User: The target is an ABC transporter domain-containing protein from Actinomycetes.

Target sequence: MAVAFEEPTLFSATAGENVLMGAGDAGREELLRALKVAQADFVHALPQGTDTEVGEQGLSLSGGQRQRLALARAVVGSPRFLVLDDPLSALDVHTEALVEAALRQVLAATTALVVAHRPSTVLLADRVALLSEGRITAVGTHQRLLRESAEYRALMSGQEREEGESRP

Starting minibinder: SSSLADNARVIPPGGSVVLLINKDASPDEVKRAIKALVEQLIEEEGIDVEFDVSDEELKGMTIDELIERARQLR

Folding the sequences together gives this model.
């Protein structure tokens, strides 16, 4: 069963158990792969590694650590279909780069829908669907949309039109 | 309304999709887009399940609830 991504609740359990709850039949091999894919190597540096207790009565983790555990939980069962909700939000710049690298590996191997508000997130996937003016107005590869959609180019550039006076 | 929406049939099969949301989109618009893309991906991948969310049910859901429903398609 998939778990909500943006604000994961950690059980009073080990770090490993918190990840394995993402799949009923996952074992140690799947756990270790999921941690590597999710850039969650910090787990191995915890006092008891994957056996370290976390959650309410265990070791406190940072927001970025919790988010990387949530990504590991989402992928540990090797789902055929994955939905990610703004997976790069709420991360500092350095952690964002690590999670982005992890996501690129996952998305290369798994069919996924990524819901995103940041233009930079489009580079994670093969295809982009642009929601604008109440409907999907453009669909295609990033490169095709850059060539063929002025609306997409304007959004990706972030470029302000040259403004006249700030005042009338 | 532009040419790319009319040519959506040329989207390569397989692989992942980013739904890029403009800040002006309402929750209802986002939900409809997510539903449409989930249905398309189910069809492309040949997943033998239905993503059975009616228009009335969709109206009563949050975006988070819709995403969670879609995650249960495994």
């Amino acid at each position: 069963m998939a778990v909500a991504f943006e604000e994961p609740t950690l059980f009073s359990a080990t770090a490993g158990e918190n990840v394995l709850m993402g799949a009923g039949d996952a074992g140690r091999e799947e756990l270790l792969r999921a941690l590597k894919v999710a850039q969650a190597d910090f787990v191995h540096a915890l006092p008891q590694g994957t056996d370290t207790e976390v959650g309410e009565q265990g070791l406190s983790l940072s927001g970025g650590q919790r988010q990387r555990l949530a990504l590991a939980r989402a992928v540990v069962g090797s789902p055929r279909f994955l939905v990610l909700d703004d997976p790069l939000s709420a991360l500092d710049v350095h952690t964002e780069a690590l999670v982005e690298a992890a996501l690129r590996q996952v998305l290369a191997a798994t069919t996924a829908l990524v819901v995103a508000h940041r233009p930079s997130t489009v580079l994670l996937a093969d295809r982009v669907a642009l929601l604008s003016e109440g409907r999907i107005t453009a669909v295609g590869t990033h490169q095709r949309l850059l060539r063929e959609s002025a609306e997409y180019r304007a959004l990706m550039s972030g470029q302000e039109r040259e403004e006249g006076e700030s005042r009338p | 309304s532009s040419s790319l929406a009319d040519n959506a049939r040329v989207i390569p099969p397989g692989g992942s999709v980013v739904l890029l949301i403009n800040k002006d989109a309402s929750p209802d618009e986002v939900k409809r887009a997510i539903k449409a893309l989930v249905e398309q991906l189910i069809e492309e991948e040949g997943i033998d399940v239905e993503f059975d969310v009616s228009d009335e049910e969709l109206k009563g859901m949050t975006i988070d609830e819709l995403i969670e429903r879609a995650r249960q398609l495994r």

All structures and outcomes here come from computational predictions, not measurements.

Does the binder mutant N22→M gain or lose affinity?

Advisor: It gains predicted affinity. Position 22, just past the binder's strand, keeps its backbone hydrogen bond to target L131, while methionine adds packing against target L130, S132 and L155. That may help, though removing asparagine could matter as much. This mutant becomes the reference for further swaps.

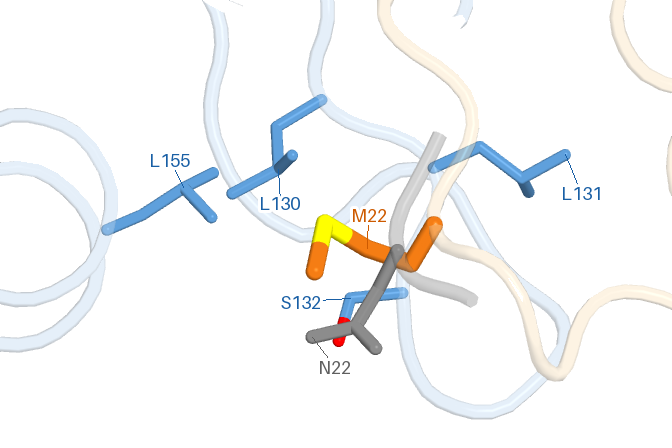
N22→M, with the old side chain gray, the new one orange, and target L130, L131, S132 and L155 blue. Dashes in these pictures mark polar contacts in a single prediction; the text goes by what most predictions agree on, which may be fewer bonds.

User: Is P12→E with A33→V and D64→S a downgrade?

Advisor: No, a predicted upgrade, and the new reference. Loop position 12, previously without a steady partner, forms a salt bridge with target R127. Helical V33 meets target L131 and I136, as alanine did. S64 hydrogen-bonds to target E6 and D85, plausibly relieving aspartate's repulsion from them. No swap can be credited alone.

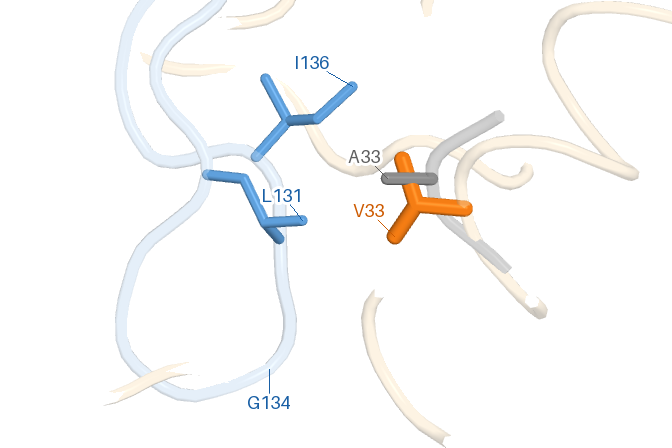
A33→V beside target L131, G134 and I136.

User: Do A5→W, E12→H, V17→L and R71→F together raise, lower or preserve binding?

Advisor: They lower predicted binding sharply. H12 trades the salt bridge with target R127 for a hydrogen bond, and helical F71 packs against target V83 but loses arginine's bond to its backbone. These polar losses may outweigh W5's fuller contact with target I136. L17 retains the strand's backbone pairing.

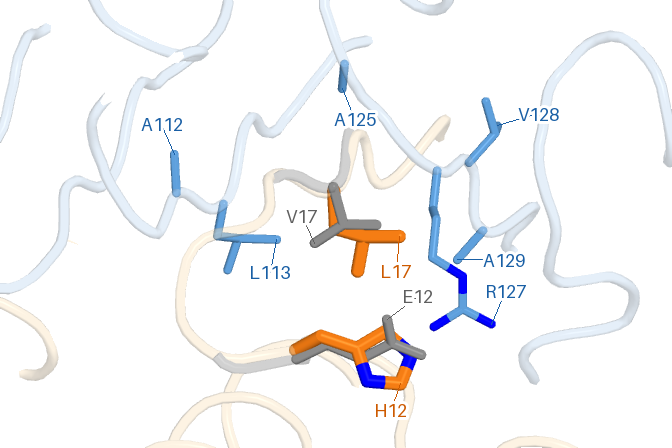
V17→L and E12→H near target A112, R127, V128 and A129.

User: Do E12→K, V18→Y, L19→V and L20→T make a weaker binder?

Advisor: Yes, far weaker in the prediction, with no reliable placement. In the reference, strand residues 18–20 pack against target V114, V122, A129 and L130. Reshaping them may spoil that fit, and lysine could repel target R127, which E12 attracts.

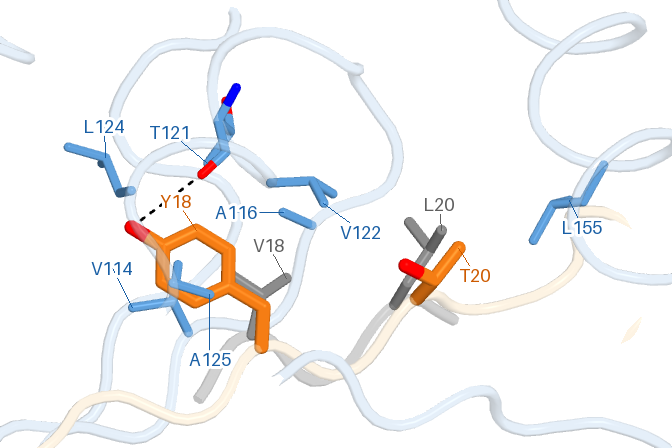
L20→T and V18→Y near target V114, V122 and A125.

User: If E12→S, D24→S, A25→W and V33→D were the only differences, would binding stay the same?

Advisor: No, it is predicted to fall steeply. The binder's position is uncertain, but E12's salt bridge is forfeited, and D24's bonds to target S132 and E133 are at risk. Bulky W25 and charged D33 may also suit target L131 poorly compared with alanine and valine.

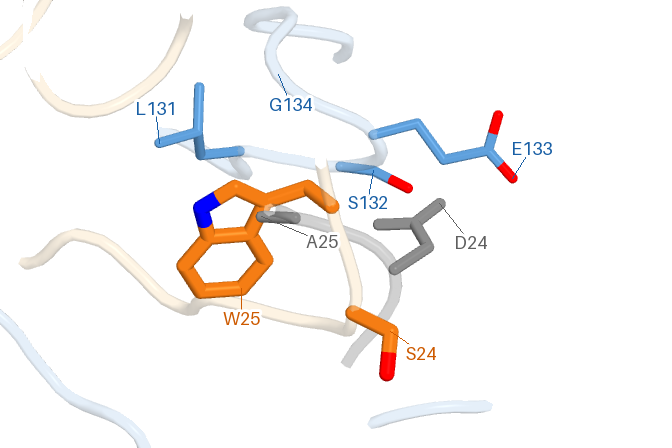
D24→S and A25→W beside target L131, S132 and E133.

User: What happens with S1→P, G14→A, E45→Q and R74→K?

Advisor: Predicted binding deteriorates greatly, with no dependable structure to show why. In the reference, S1 only grazes the target, G14 and E45 hydrogen-bond to target T111, and terminal R74 bonds to the target backbone at G22, R73, A74 and V76. Lysine may not reproduce that network, and alanine may constrain the glycine loop.

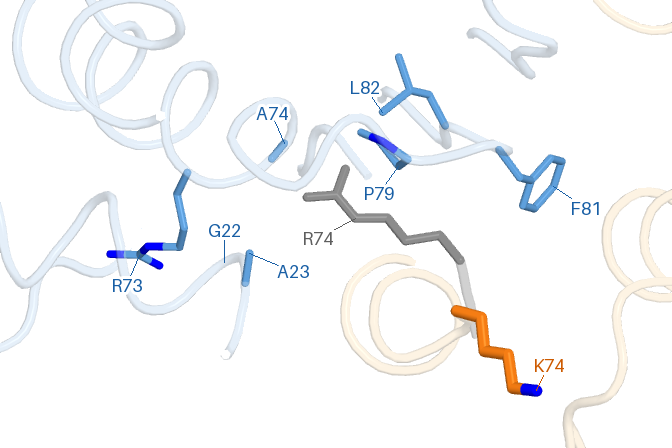
R74→K near target G22, R73, A74 and F81.

User: Does the mutant with E12→A, S16→N, L19→I and L20→W gain or lose affinity?

Advisor: It loses a great deal of predicted affinity, and its contacts are unresolved. Alanine cannot keep the salt bridge to target R127. Along the strand, asparagine may disturb S16's bonds to target D126, while tryptophan may overfill L20's site by target V122 and L130.

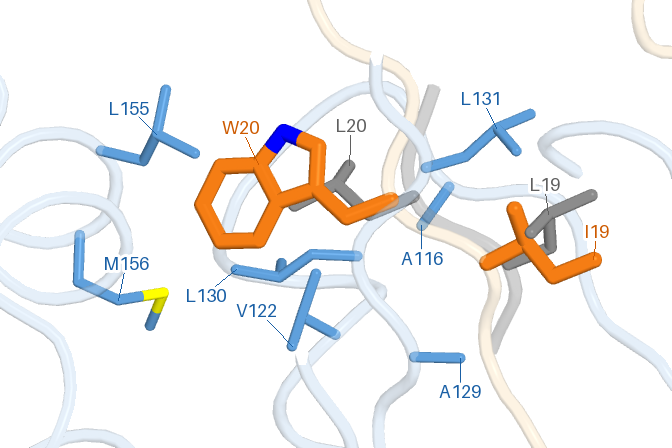
L20→W and L19→I among target V122, A129 and L130.

User: Should I21→L count as a downgrade?

Advisor: Yes, a large predicted one. Strand residue I21 rests against target V115 and H117 and pairs with the backbone of target A116. Leucine instead pairs with target A129 and L131, and the binder shifts. Isoleucine's beta-branched shape may help keep the strand aligned.

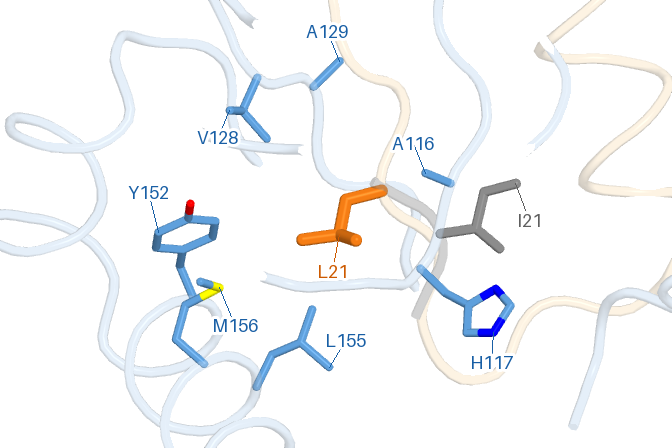
I21→L, with the old binder overlaid on the new pose, near target H117, Y152 and L155.

User: Does A25→V raise, lower or preserve binding?

Advisor: It lowers modelled binding greatly. This loop position keeps target L131 and adds S132, but the binder moves, losing backbone bonds from G14 and G15 to target T111 and A112. The local contacts do not explain the move.

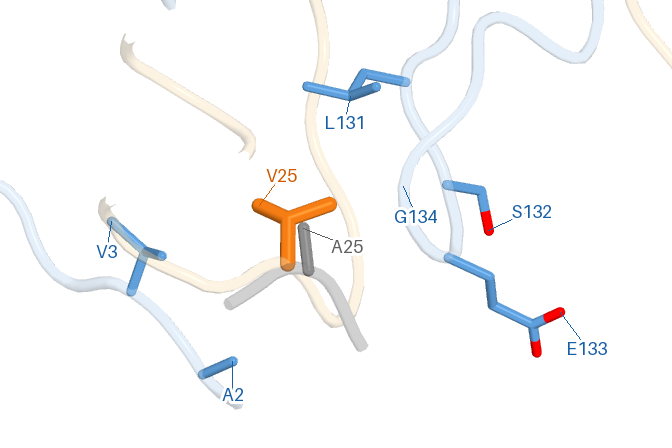
A25→V beside target L131 and S132.

User: Does M22→E weaken the binder?

Advisor: No, predicted binding is about unchanged, so the reference keeps M22. Glutamate retains the backbone bond to target L131 and exchanges packing against target L131 and L155 for hydrogen bonds to S132 and E133. A hydrophobic side chain seems optional here.

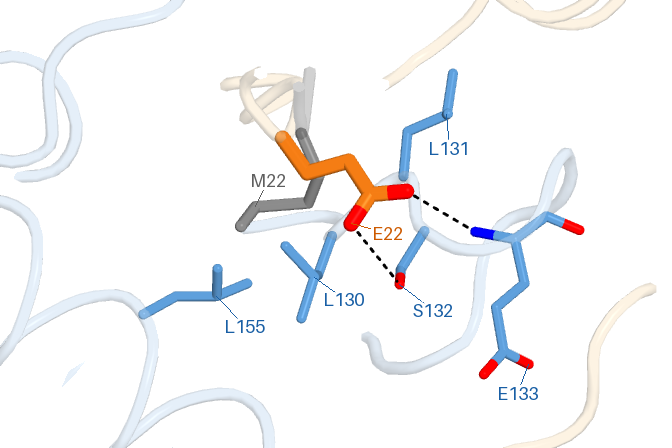
M22→E near target L131, S132, E133 and L155.

User: With L37→F as the only difference, would binding hold?

Advisor: No, it is expected to drop sharply. Helical L37 touches target L113 and I136, whereas phenylalanine keeps only L113 and the binder shifts. The rigid ring probably fits this hydrophobic patch poorly.

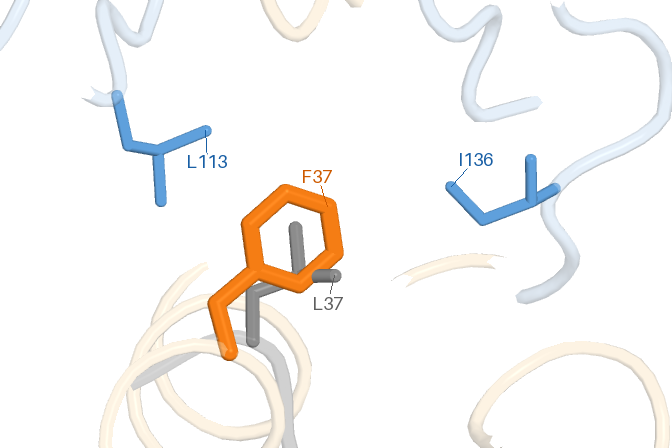
L37→F beside target L113 and I136.

User: What happens when the binder carries V18→S, M22→A, E44→V and R71→Q?

Advisor: Predicted binding improves, making this the reference. Strand residue S18 gives up packing against target V114 and A125 but hydrogen-bonds to the backbone of target V122. A22 and Q71 preserve bonds to target L131 and V83, respectively. V44 only brushes target T111, where glutamate had no steady contact. Serine's new bond may contribute, but no swap is isolated.

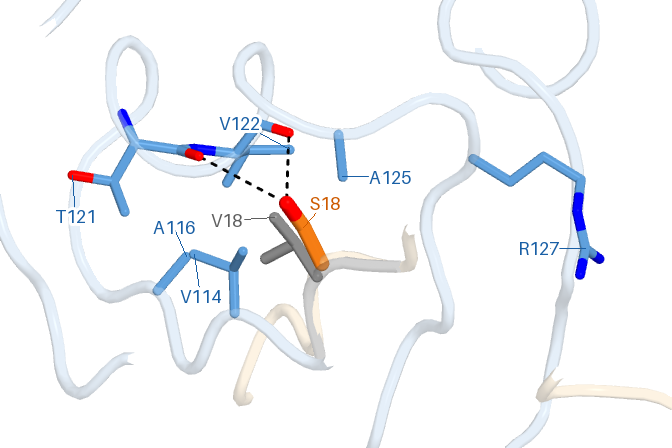
V18→S among target V114, V122 and A125.

User: Does combining K23→R, A25→M and V30→A gain or lose affinity?

Advisor: Neither; predicted affinity is about level, and the reference stands. Two previously marginal loop positions engage: R23 forms a salt bridge with target E162, and M25 lies along target L131 to G134. Helical A30 loses most of valine's contact with target L131, perhaps offsetting those additions.

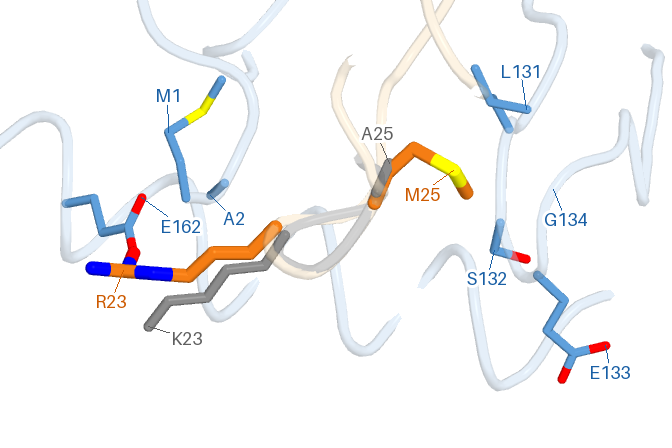
K23→R and A25→M near target L131, G134 and E162.

User: Is the mutant with S3→T, L19→N, K23→R and E45→Q a downgrade?

Advisor: Yes, a predicted downgrade. The binder shifts, and position 19 pairs with target R127 and A129 instead of V114 and A116. R23 bonds to target L131, Q45 still bonds to target T111, and position 3 stays unengaged. Asparagine, polar and a poor strand former, may cause the misalignment.

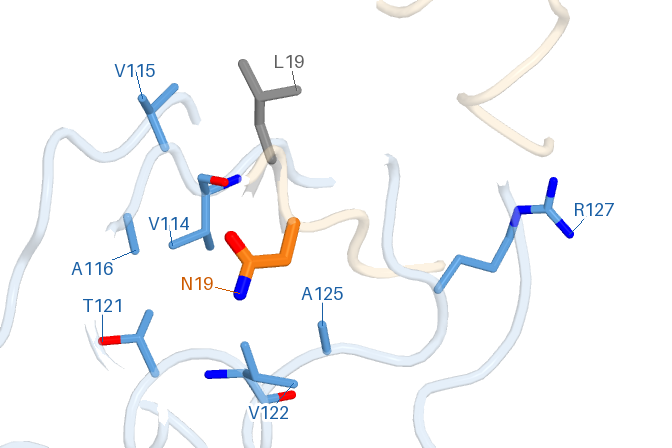
L19→N near target V114, A116 and R127.

User: Do L37→V, S64→R and A70→M raise, lower or preserve binding?

Advisor: They lower computed binding greatly. Among these helical positions, V37 loses target I136, R64 leaves target E6 for F5, E7 and T9, and M70 reaches target M1. Losing I136, also seen with L37→F, is a plausible but unisolated cause.

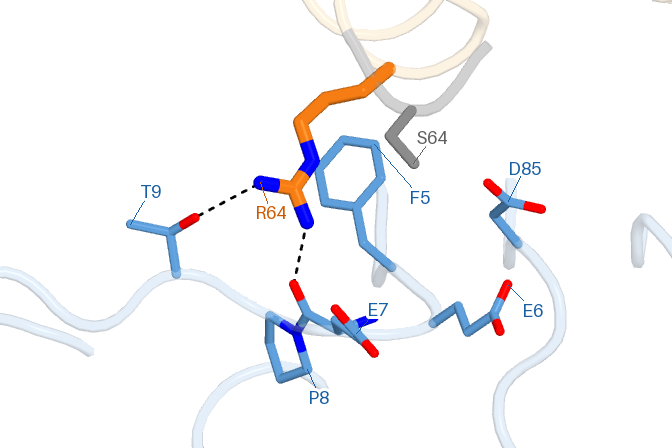
S64→R beside target F5, E6, E7 and T9.

User: Which design is best overall, and what does this target want?

Advisor: The last reference, predicted to bind far better than the start, carries P12→E, V18→S, N22→A, A33→V, E44→V, D64→S and R71→Q.

Final sequence: SSSLADNARVIEPGGSVSLLIAKDASPDEVKRVIKALVEQLIEVEGIDVEFDVSDEELKGMTISELIERAQQLR

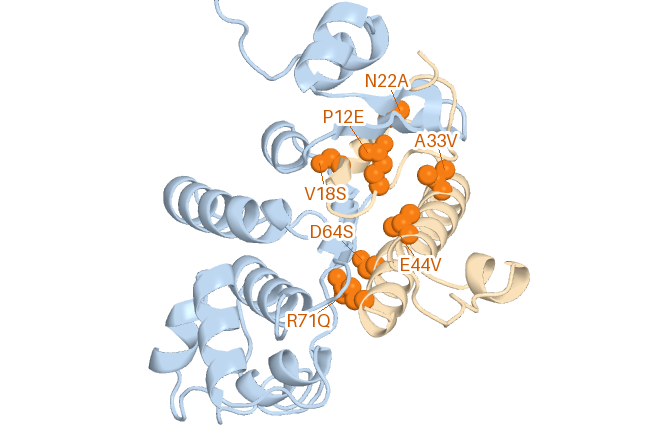
The final complex, with the target pale blue, the binder pale orange and changed side chains as orange spheres.

The predictions favor a binder strand, residues 15–21, paired between target A112–A116 and R127–L131. It does best with serines at 16 and 18, valine at 17, leucines at 19 and 20, and isoleucine at 21. Neighboring position 22 accepts varied side chains. Aliphatic V33 and L37 cover target L113, L131 and I136.

Around that core, they favor acidic E12 facing target R127, small neutral S64 near target E6, and hydrogen-bonding side chains at 45, 71 and 74, though these preferences come from combined swaps.

They disfavor leucine at 21, valine at 25 and phenylalanine at 37, each of which alone shifts the binder. Less certainly, they disfavor aromatics at 18 or 20, asparagine at 19 and an acid at 33.